# Changing a minibinder against capsule biosynthesis phosphatase

The target is capsule biosynthesis phosphatase.

Target sequence: MKNLVIDLDYTICTPYENEDQVEDPALKYSQAAPIPDVIKKICEYKKNGFHITIHTSRNMRTYNGDVSAIIKNTLPIITEWLERHKVPYDAIVVGKPWCGNDGFYVDDKAIRPSEFRDLSYDQITELLNKEKI

Starting binder sequence: MSIEELLRRAPPEDREAFLEWLERFYRFYMKGGGKARSPEAVAELRAAAVGVLAYYAQASGNRELYEELKERLRGASEEELEEVIRLLREMAAE

In silico complex, binder last:
């Protein structure tokens, strides 16, 4: 089975770039700028039979880890943005643990957004194979 | 099946929440950027309606209903979007 599990903020979009006054603060995420080269790659992977799961820590701080609150209050904003920017997806999983300001993820299946944008599938596979024994 | 009939098949709490989201996105897109009912603002509202229905399709046990509603709204005119809001308001008042 071919699964692409991909982050949202700073991977598919850049929420930082929105400075406009927003009457509804929750909807500031609707102003997030898409990263077109990443979206193009997601489309290519979907076309090649990958199941696409978006896995995000968005608003984990805001709702103190309450996944039910995130589903109710954050997920419709995520789906609105994804549909508007034509990002294909099969599933969205909220509640990804947030690393904090100075933390990071470690995973043998992980690559960076720049590697996803710039490398071919074969190059990524080769990169990931270096972590196997 | 008409859009009204499809909407009536949704649980009342889903219809009420959908109305709340549509009104929030309406204020955000239709009033906040020069208030004109420009084709761009209408397209943004249409995408918002579709996106909220995509959430319900993923989150509920009534996937077929919300997928059908979603597909009906992908091509919705401004008039059709306003009709959906009107219908949802009427159903909420019942």

Every structure here, like the effect of every sequence change, comes from a model's predictions rather than from measurement.

## W21R+F28Y

The starting design is our first reference. In its second helix, Trp21 rests against the target's Asn73, Pro76 and Ile77, and Phe28 against the target's Val22, Leu27, Ser30 and Gln31. What happens when they become arginine and tyrosine?

Prediction: The mutant comes out far behind, and the model cannot place it reliably on the target. Trading a broad ring for a charged chain beside proline and isoleucine is a plausible cause, though the two changes cannot be separated.

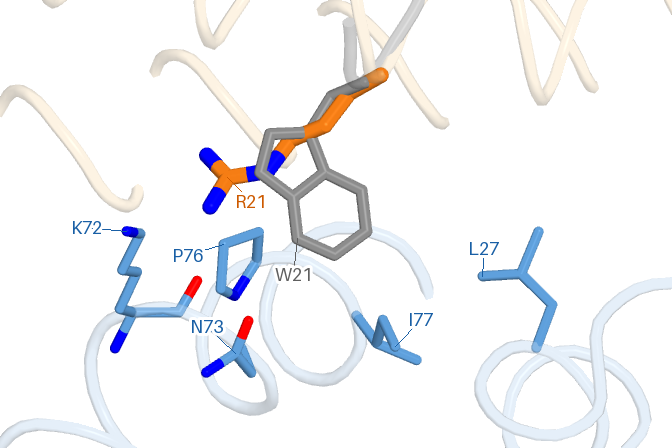
W21R overlaid on the reference pose, with the old side chain gray, the new one orange and target residues, including Asn73, Pro76 and Ile77, blue. These views use one predicted model apiece and draw its polar contacts as dashes; the text follows the consensus of the predictions, so the two can differ.

## F28I

Isoleucine is hydrophobic like phenylalanine, but smaller and branched. Can it replace binder Phe28 against the target's Val22, Leu27, Ser30 and Gln31?

Prediction: This is a poorer predicted binder than the reference, with an uncertain position on the target. Hydrophobicity alone seems insufficient here, and the ring's reach and flat face probably matter.

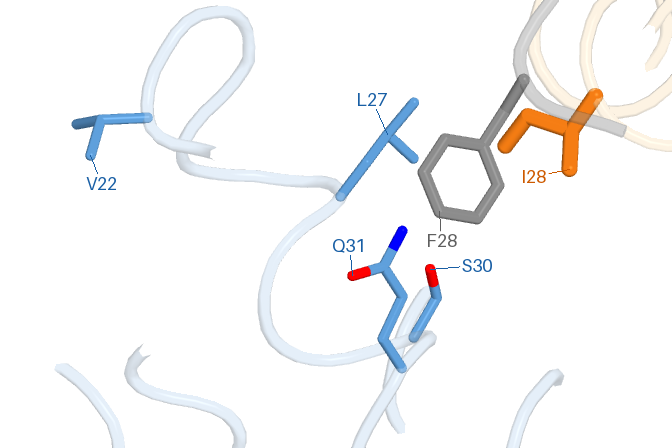
F28I beside the target's Val22, Leu27, Ser30 and Gln31.

## G51L

Gly51, in the binder's third helix, hydrogen bonds through its backbone to the target's Thr79. Leucine generally suits a helix better than glycine does. How does it fare here?

Prediction: The mutant underperforms badly in silico, and no dependable complex emerges. Having no side chain, glycine probably lets the helix lie very close to the target, where leucine would not fit.

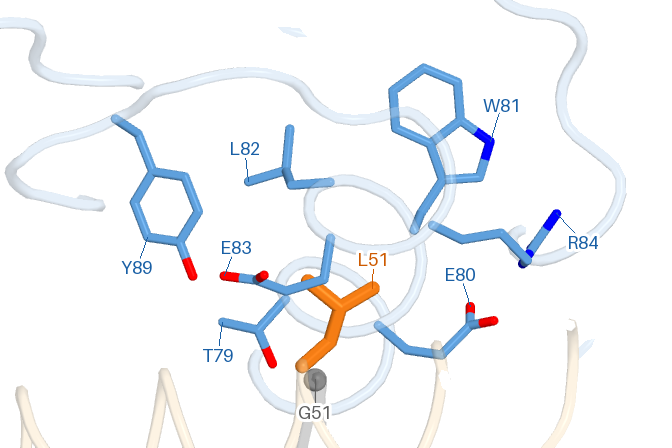
G51L overlaid on the reference pose, near the target's Thr79, Glu80 and Glu83.

## L19A+A41D

Neither Leu19 in the binder's second helix nor Ala41 in its third keeps up any contact with the target. What comes of shrinking the first to alanine and turning the second into a negatively charged aspartate?

Prediction: The pair is predicted to strengthen binding, and this mutant becomes the reference. Neither new residue consistently touches the target, so the contacts do not explain the gain, and neither change can be credited alone.

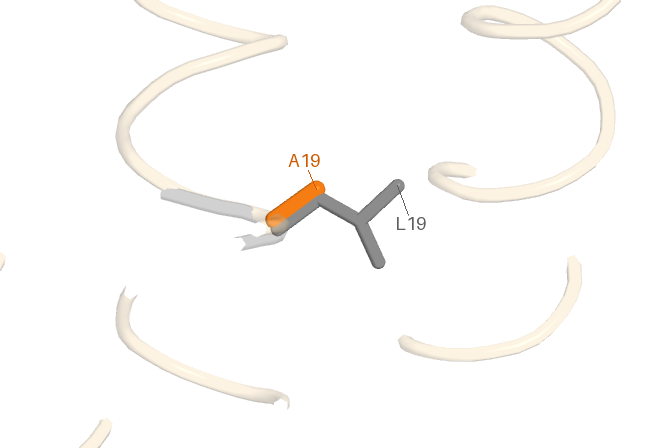
L19A, with no target residue close enough to draw.

## A57Q

Ala57, in the binder's third helix, has no consistent partner on the target. What does a longer, polar glutamine do in its place?

Prediction: By the model, the mutant is much less likely to bind, and its placement is unreliable. There was no steady contact to lose, so the reason is unclear.

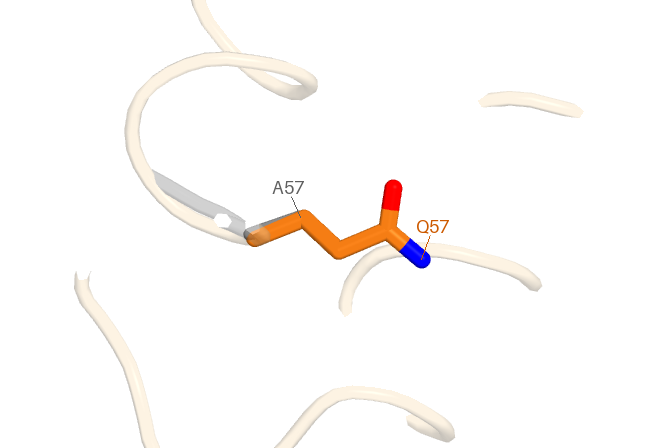
A57Q, with no target residue within drawing range.

## R24P+A47D

Binder Arg24 forms a salt bridge with the target's Asp24, while binder Ala47 sits against the target's Arg84. How do proline at 24 and aspartate at 47 compare?

Prediction: They fall far behind the reference, leaving no trustworthy picture of the complex. Proline cannot make the salt bridge and tends to disrupt helices, which may be reason enough. Aspartate could in principle pair with the target's Arg84, but its own effect is not isolated.

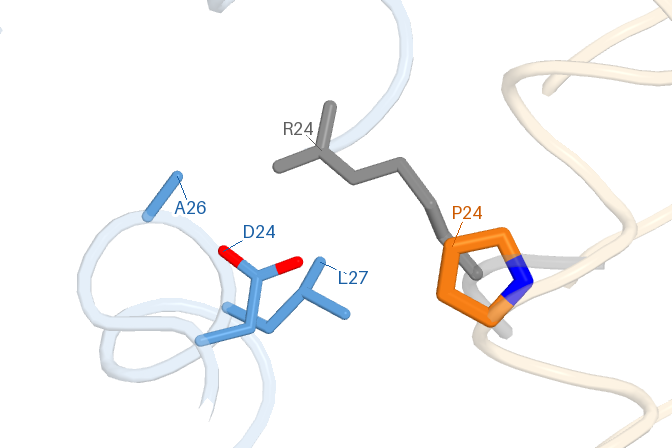
R24P overlaid on the reference pose, beside the target's Asp24, Ala26 and Leu27.

## K70R

Lys70, in the binder's fourth helix, makes no lasting target contact in the reference. Arginine keeps the positive charge and spreads it over a broader tip. Does the difference matter?

Prediction: The change is predicted to weaken binding. Yet binder Arg70 gains a salt bridge to the target's Glu83, and binder Tyr29 gains packing against the target's Arg84. These contacts do not account for the loss, a reminder that a new salt bridge need not improve a design.

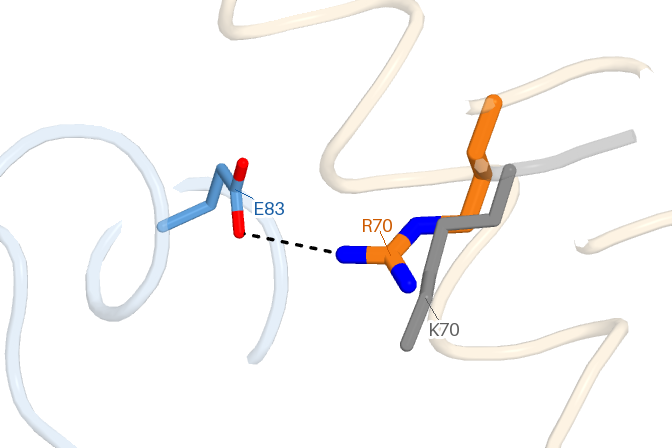
K70R with the target's Glu83.

## Y29A

Tyr29, in the binder's second helix, hydrogen bonds to the target's Glu80 and Arg84 and also leans on that glutamate. What if it is trimmed to alanine?

Prediction: The result is a much poorer predicted binder that the model cannot position with confidence. A methyl group has neither tyrosine's reach nor its hydroxyl, so the links to both charged residues are presumably lost.

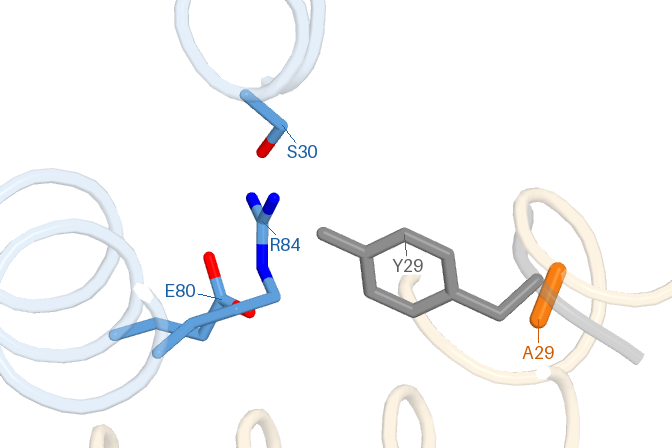
Y29A near the target's Ser30, Glu80 and Arg84.

## A59R+E67R

Ala59 in the binder's third helix and Glu67 in its fourth both lack regular contact with the target. What is the effect of putting arginine at each?

Prediction: This mutant underperforms the reference in silico. Binder Arg59 now reaches the target's Ile71, while binder Arg67 finds no steady partner. Isoleucine offers nothing to balance a positive charge, and reversing the charge at 67 might disturb the binder itself, but either explanation is tentative.

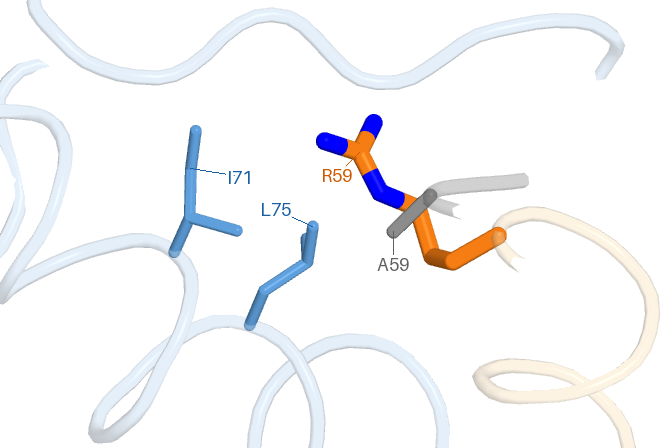
A59R beside the target's Ile71 and Leu75.

## Y29S

Serine carries a hydroxyl, as tyrosine does, on a much shorter side chain. Can it stand in for binder Tyr29 opposite the target's Glu80 and Arg84?

Prediction: The mutant comes out behind, though less dramatically than the alanine version. Binder Ser29 keeps no stable contact with the target. Together, the two replacements suggest that this position needs a side chain long enough to carry its polar group across the gap.

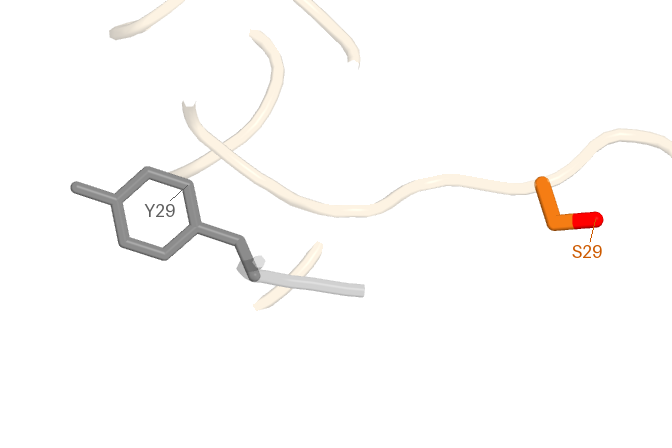
Y29S with the reference binder overlaid on the new pose and no target residue near enough to draw.

## F25L+G51P

Binder Phe25 lies against the target's Leu27, Ile77 and Glu80, and the backbone of binder Gly51 bonds to the target's Thr79. What happens with leucine at 25 and proline at 51?

Prediction: Binding is predicted to weaken sharply, and the bound arrangement becomes uncertain. Proline could crowd the target and bend the third helix, while leucine covers less surface than phenylalanine. Either change, or both, may be responsible.

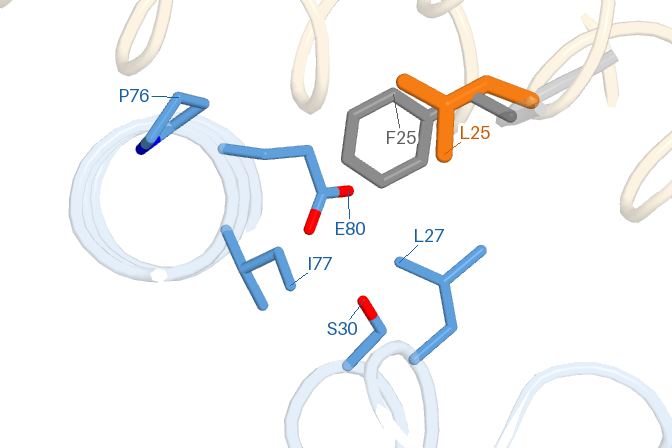
F25L overlaid on the reference pose, near the target's Leu27, Ile77 and Glu80.

## A48Q+A54H

In the binder's third helix, Ala48 just grazes the target's Glu80, and Ala54 brushes the target's Thr79, Glu83 and Tyr89. How do the larger, polar glutamine and histidine fare in their respective places?

Prediction: The mutant is far less likely to bind, by the model, which finds no convincing fit. A light contact need not mean spare room. One or both alanines may sit where the proteins are too close for a bigger side chain.

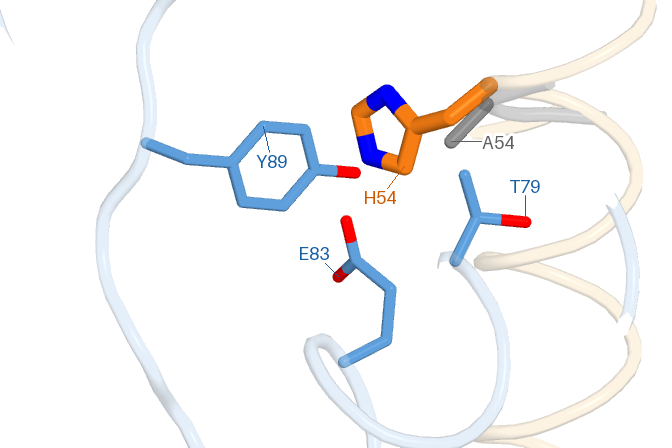
A54H overlaid on the reference pose, beside the target's Thr79, Glu83 and Tyr89.

## G51R

Binder Gly51 bonds to the target's Thr79, with the target's acidic Glu80 and Glu83 nearby. What does a positively charged arginine do here?

Prediction: It comes out far behind the reference, without a reliable binding geometry. As with leucine, space is the likely obstacle. A complementary charge is of little use if the side chain holds the two helices apart.

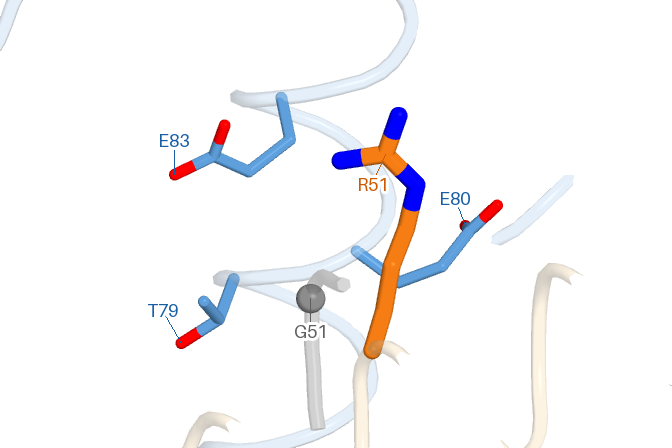
G51R with the target's Thr79, Glu80 and Glu83.

## F25H

Histidine keeps an aromatic ring but is smaller and more polar than phenylalanine. Can it take over from binder Phe25 against the target's Leu27, Ile77 and Glu80?

Prediction: The mutant underperforms by a wide margin in silico, and where it would sit is unclear. The target's Leu27 and Ile77 probably favor a large nonpolar face, whatever histidine might offer the neighboring glutamate.

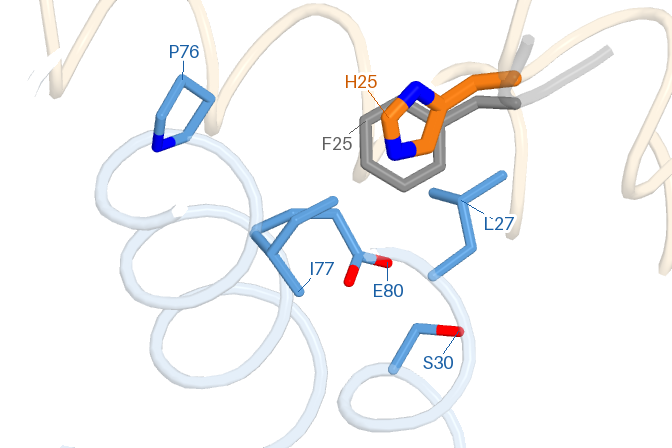
F25H among target residues including Leu27, Ile77 and Glu80.

## E44L

Glu44, in the binder's third helix, makes only glancing contact with the target's Glu80 and Arg84. What follows when uncharged, hydrophobic leucine replaces it?

Prediction: The mutant comes out far ahead and becomes the reference, keeping L19A+A41D. Leu44 itself only skims the target's Arg84, and the new contacts appear elsewhere. Binder Gln58 now rests on the target's Tyr89 and hydrogen bonds to the backbone of the target's Asp90, while binder Lys70 forms a salt bridge with the target's Glu83. Binder Tyr29 loses its packing against the target's Glu80.

Removing a negative charge near that glutamate may relieve repulsion and let the binder settle more snugly.

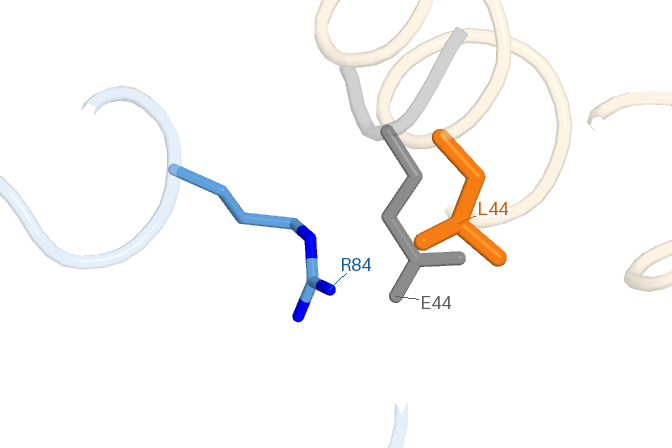
E44L beside the target's Arg84.

## R24K

Binder Arg24 still forms its salt bridge with the target's Asp24. Lysine has the same charge on a slightly shorter side chain. Are the two interchangeable?

Prediction: The lysine mutant is a far poorer predicted binder. Lys24 makes only faint contact with the target's Asp24 and Leu27, and the salt bridge is gone. Binder Tyr55 and Gln58 lose their hydrogen bonds to the target backbone at Ile71 and Asp90, and Gln58 leaves the target's Tyr89.

New packing by binder Phe28, Tyr29 and Gln58, against the target's Ser30, Glu80 and Ile92 respectively, does not compensate. Arginine's reach and forked tip may help hold the whole binder in register.

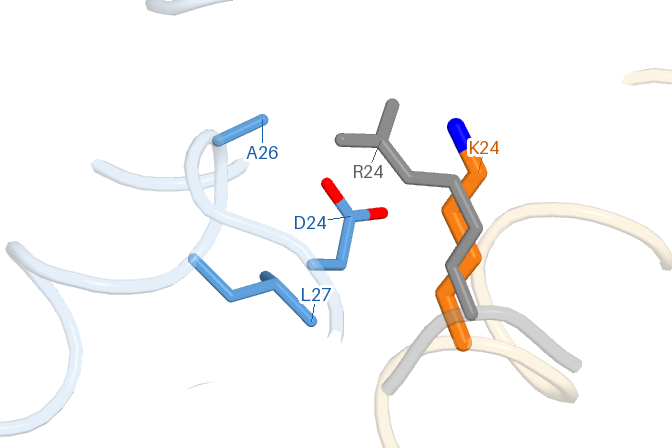
R24K with the target's Asp24, Ala26 and Leu27.

## F25V+A54M

Binder Phe25 covers the target's Leu27, Ile77 and Glu80, and binder Ala54 now sits against the target's Glu83. What if the first shrinks to valine while the second grows to methionine?

Prediction: The pair is predicted to weaken binding greatly, and the model offers no firm placement. Valine may leave the hydrophobic patch poorly covered, and methionine may crowd a tight spot. Both ideas fit earlier mutants, but this one cannot tell them apart.

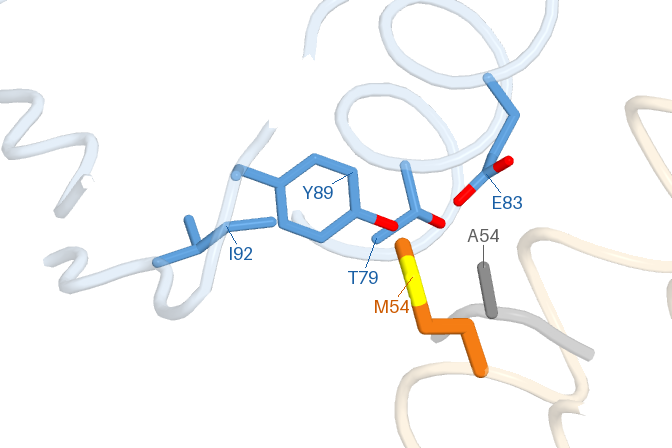
A54M overlaid on the reference pose, near the target's Thr79, Glu83, Tyr89 and Ile92.

## G51H

Histidine offers a flat ring that can form hydrogen bonds. How does it do in place of binder Gly51, whose backbone bonds to the target's Thr79?

Prediction: The mutant lands far behind the reference, with no well-defined complex. Hydrophobic, charged and aromatic side chains have each done poorly here as single changes, which points to lack of room as the shared problem.

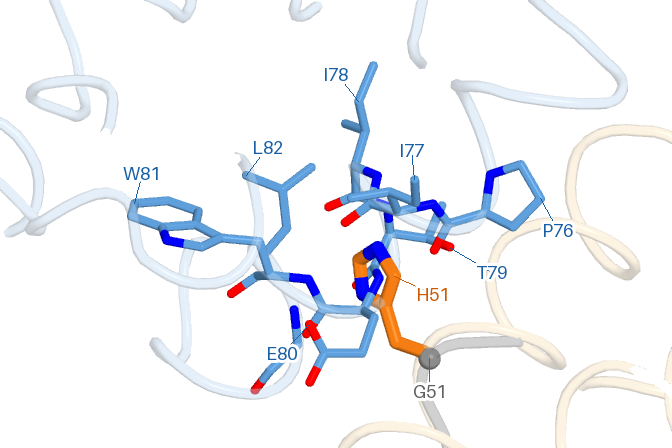
G51H overlaid on the reference pose, against the target's stretch from Pro76 to Glu83.

## The final design: L19A+A41D+E44L

The best design overall carries L19A+A41D+E44L. It far outperforms the starting binder in silico, and its interface is predicted with confidence.

Final binder sequence: MSIEELLRRAPPEDREAFAEWLERFYRFYMKGGGKARSPEDVALLRAAAVGVLAYYAQASGNRELYEELKERLRGASEEELEEVIRLLREMAAE

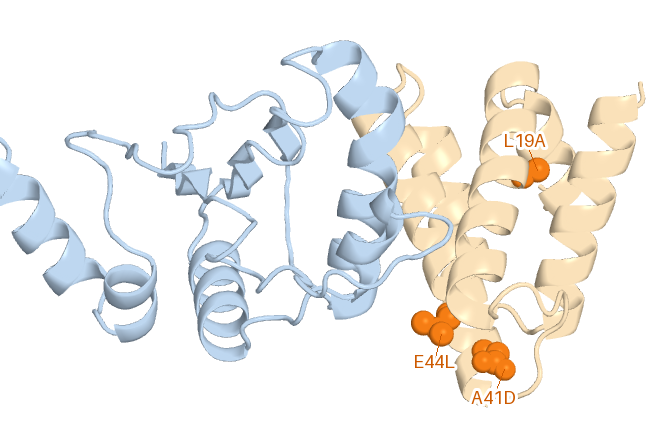
The final complex, with the target pale blue, the binder pale orange and the side chains changed by L19A+A41D+E44L as orange spheres.

## What this target wants from a binder

On the binder's second helix, the predictions favor large aromatic side chains. Trp21 covers the target's Asn73, Pro76 and Ile77, Phe25 its Leu27, Ile77 and Glu80, and Phe28 its Leu27 and Gln31. Single changes support both phenylalanines, whereas Trp21 is tested only in a pair. Two long polar side chains complete this face: Arg24 pairs with the target's Asp24, and Tyr29 hydrogen bonds to the target's Arg84.

On the third helix, they favor small residues facing the target's Thr79, Glu83 and Arg84. The case is strongest for binder Gly51, since Ala47, Ala48 and Ala54 change only in pairs. At position 44, leucine is much preferred to glutamate.

Farther along the modelled interface, binder Tyr55 lies across the target's Ile71, Leu75, Pro76 and Thr79, and binder Gln58 bonds to the target backbone at Asp90 and Ile92, though neither position is varied. The target's Glu83 rests against binder Val50 and Ala54 and forms salt bridges with binder Lys70 and Arg74.

The predictions argue against adding bulk at binder position 51, shrinking the aromatic residues or, more tentatively, putting proline in the contact helices. They also caution against treating lysine and arginine as equivalent, since the model prefers arginine at 24 and lysine at 70.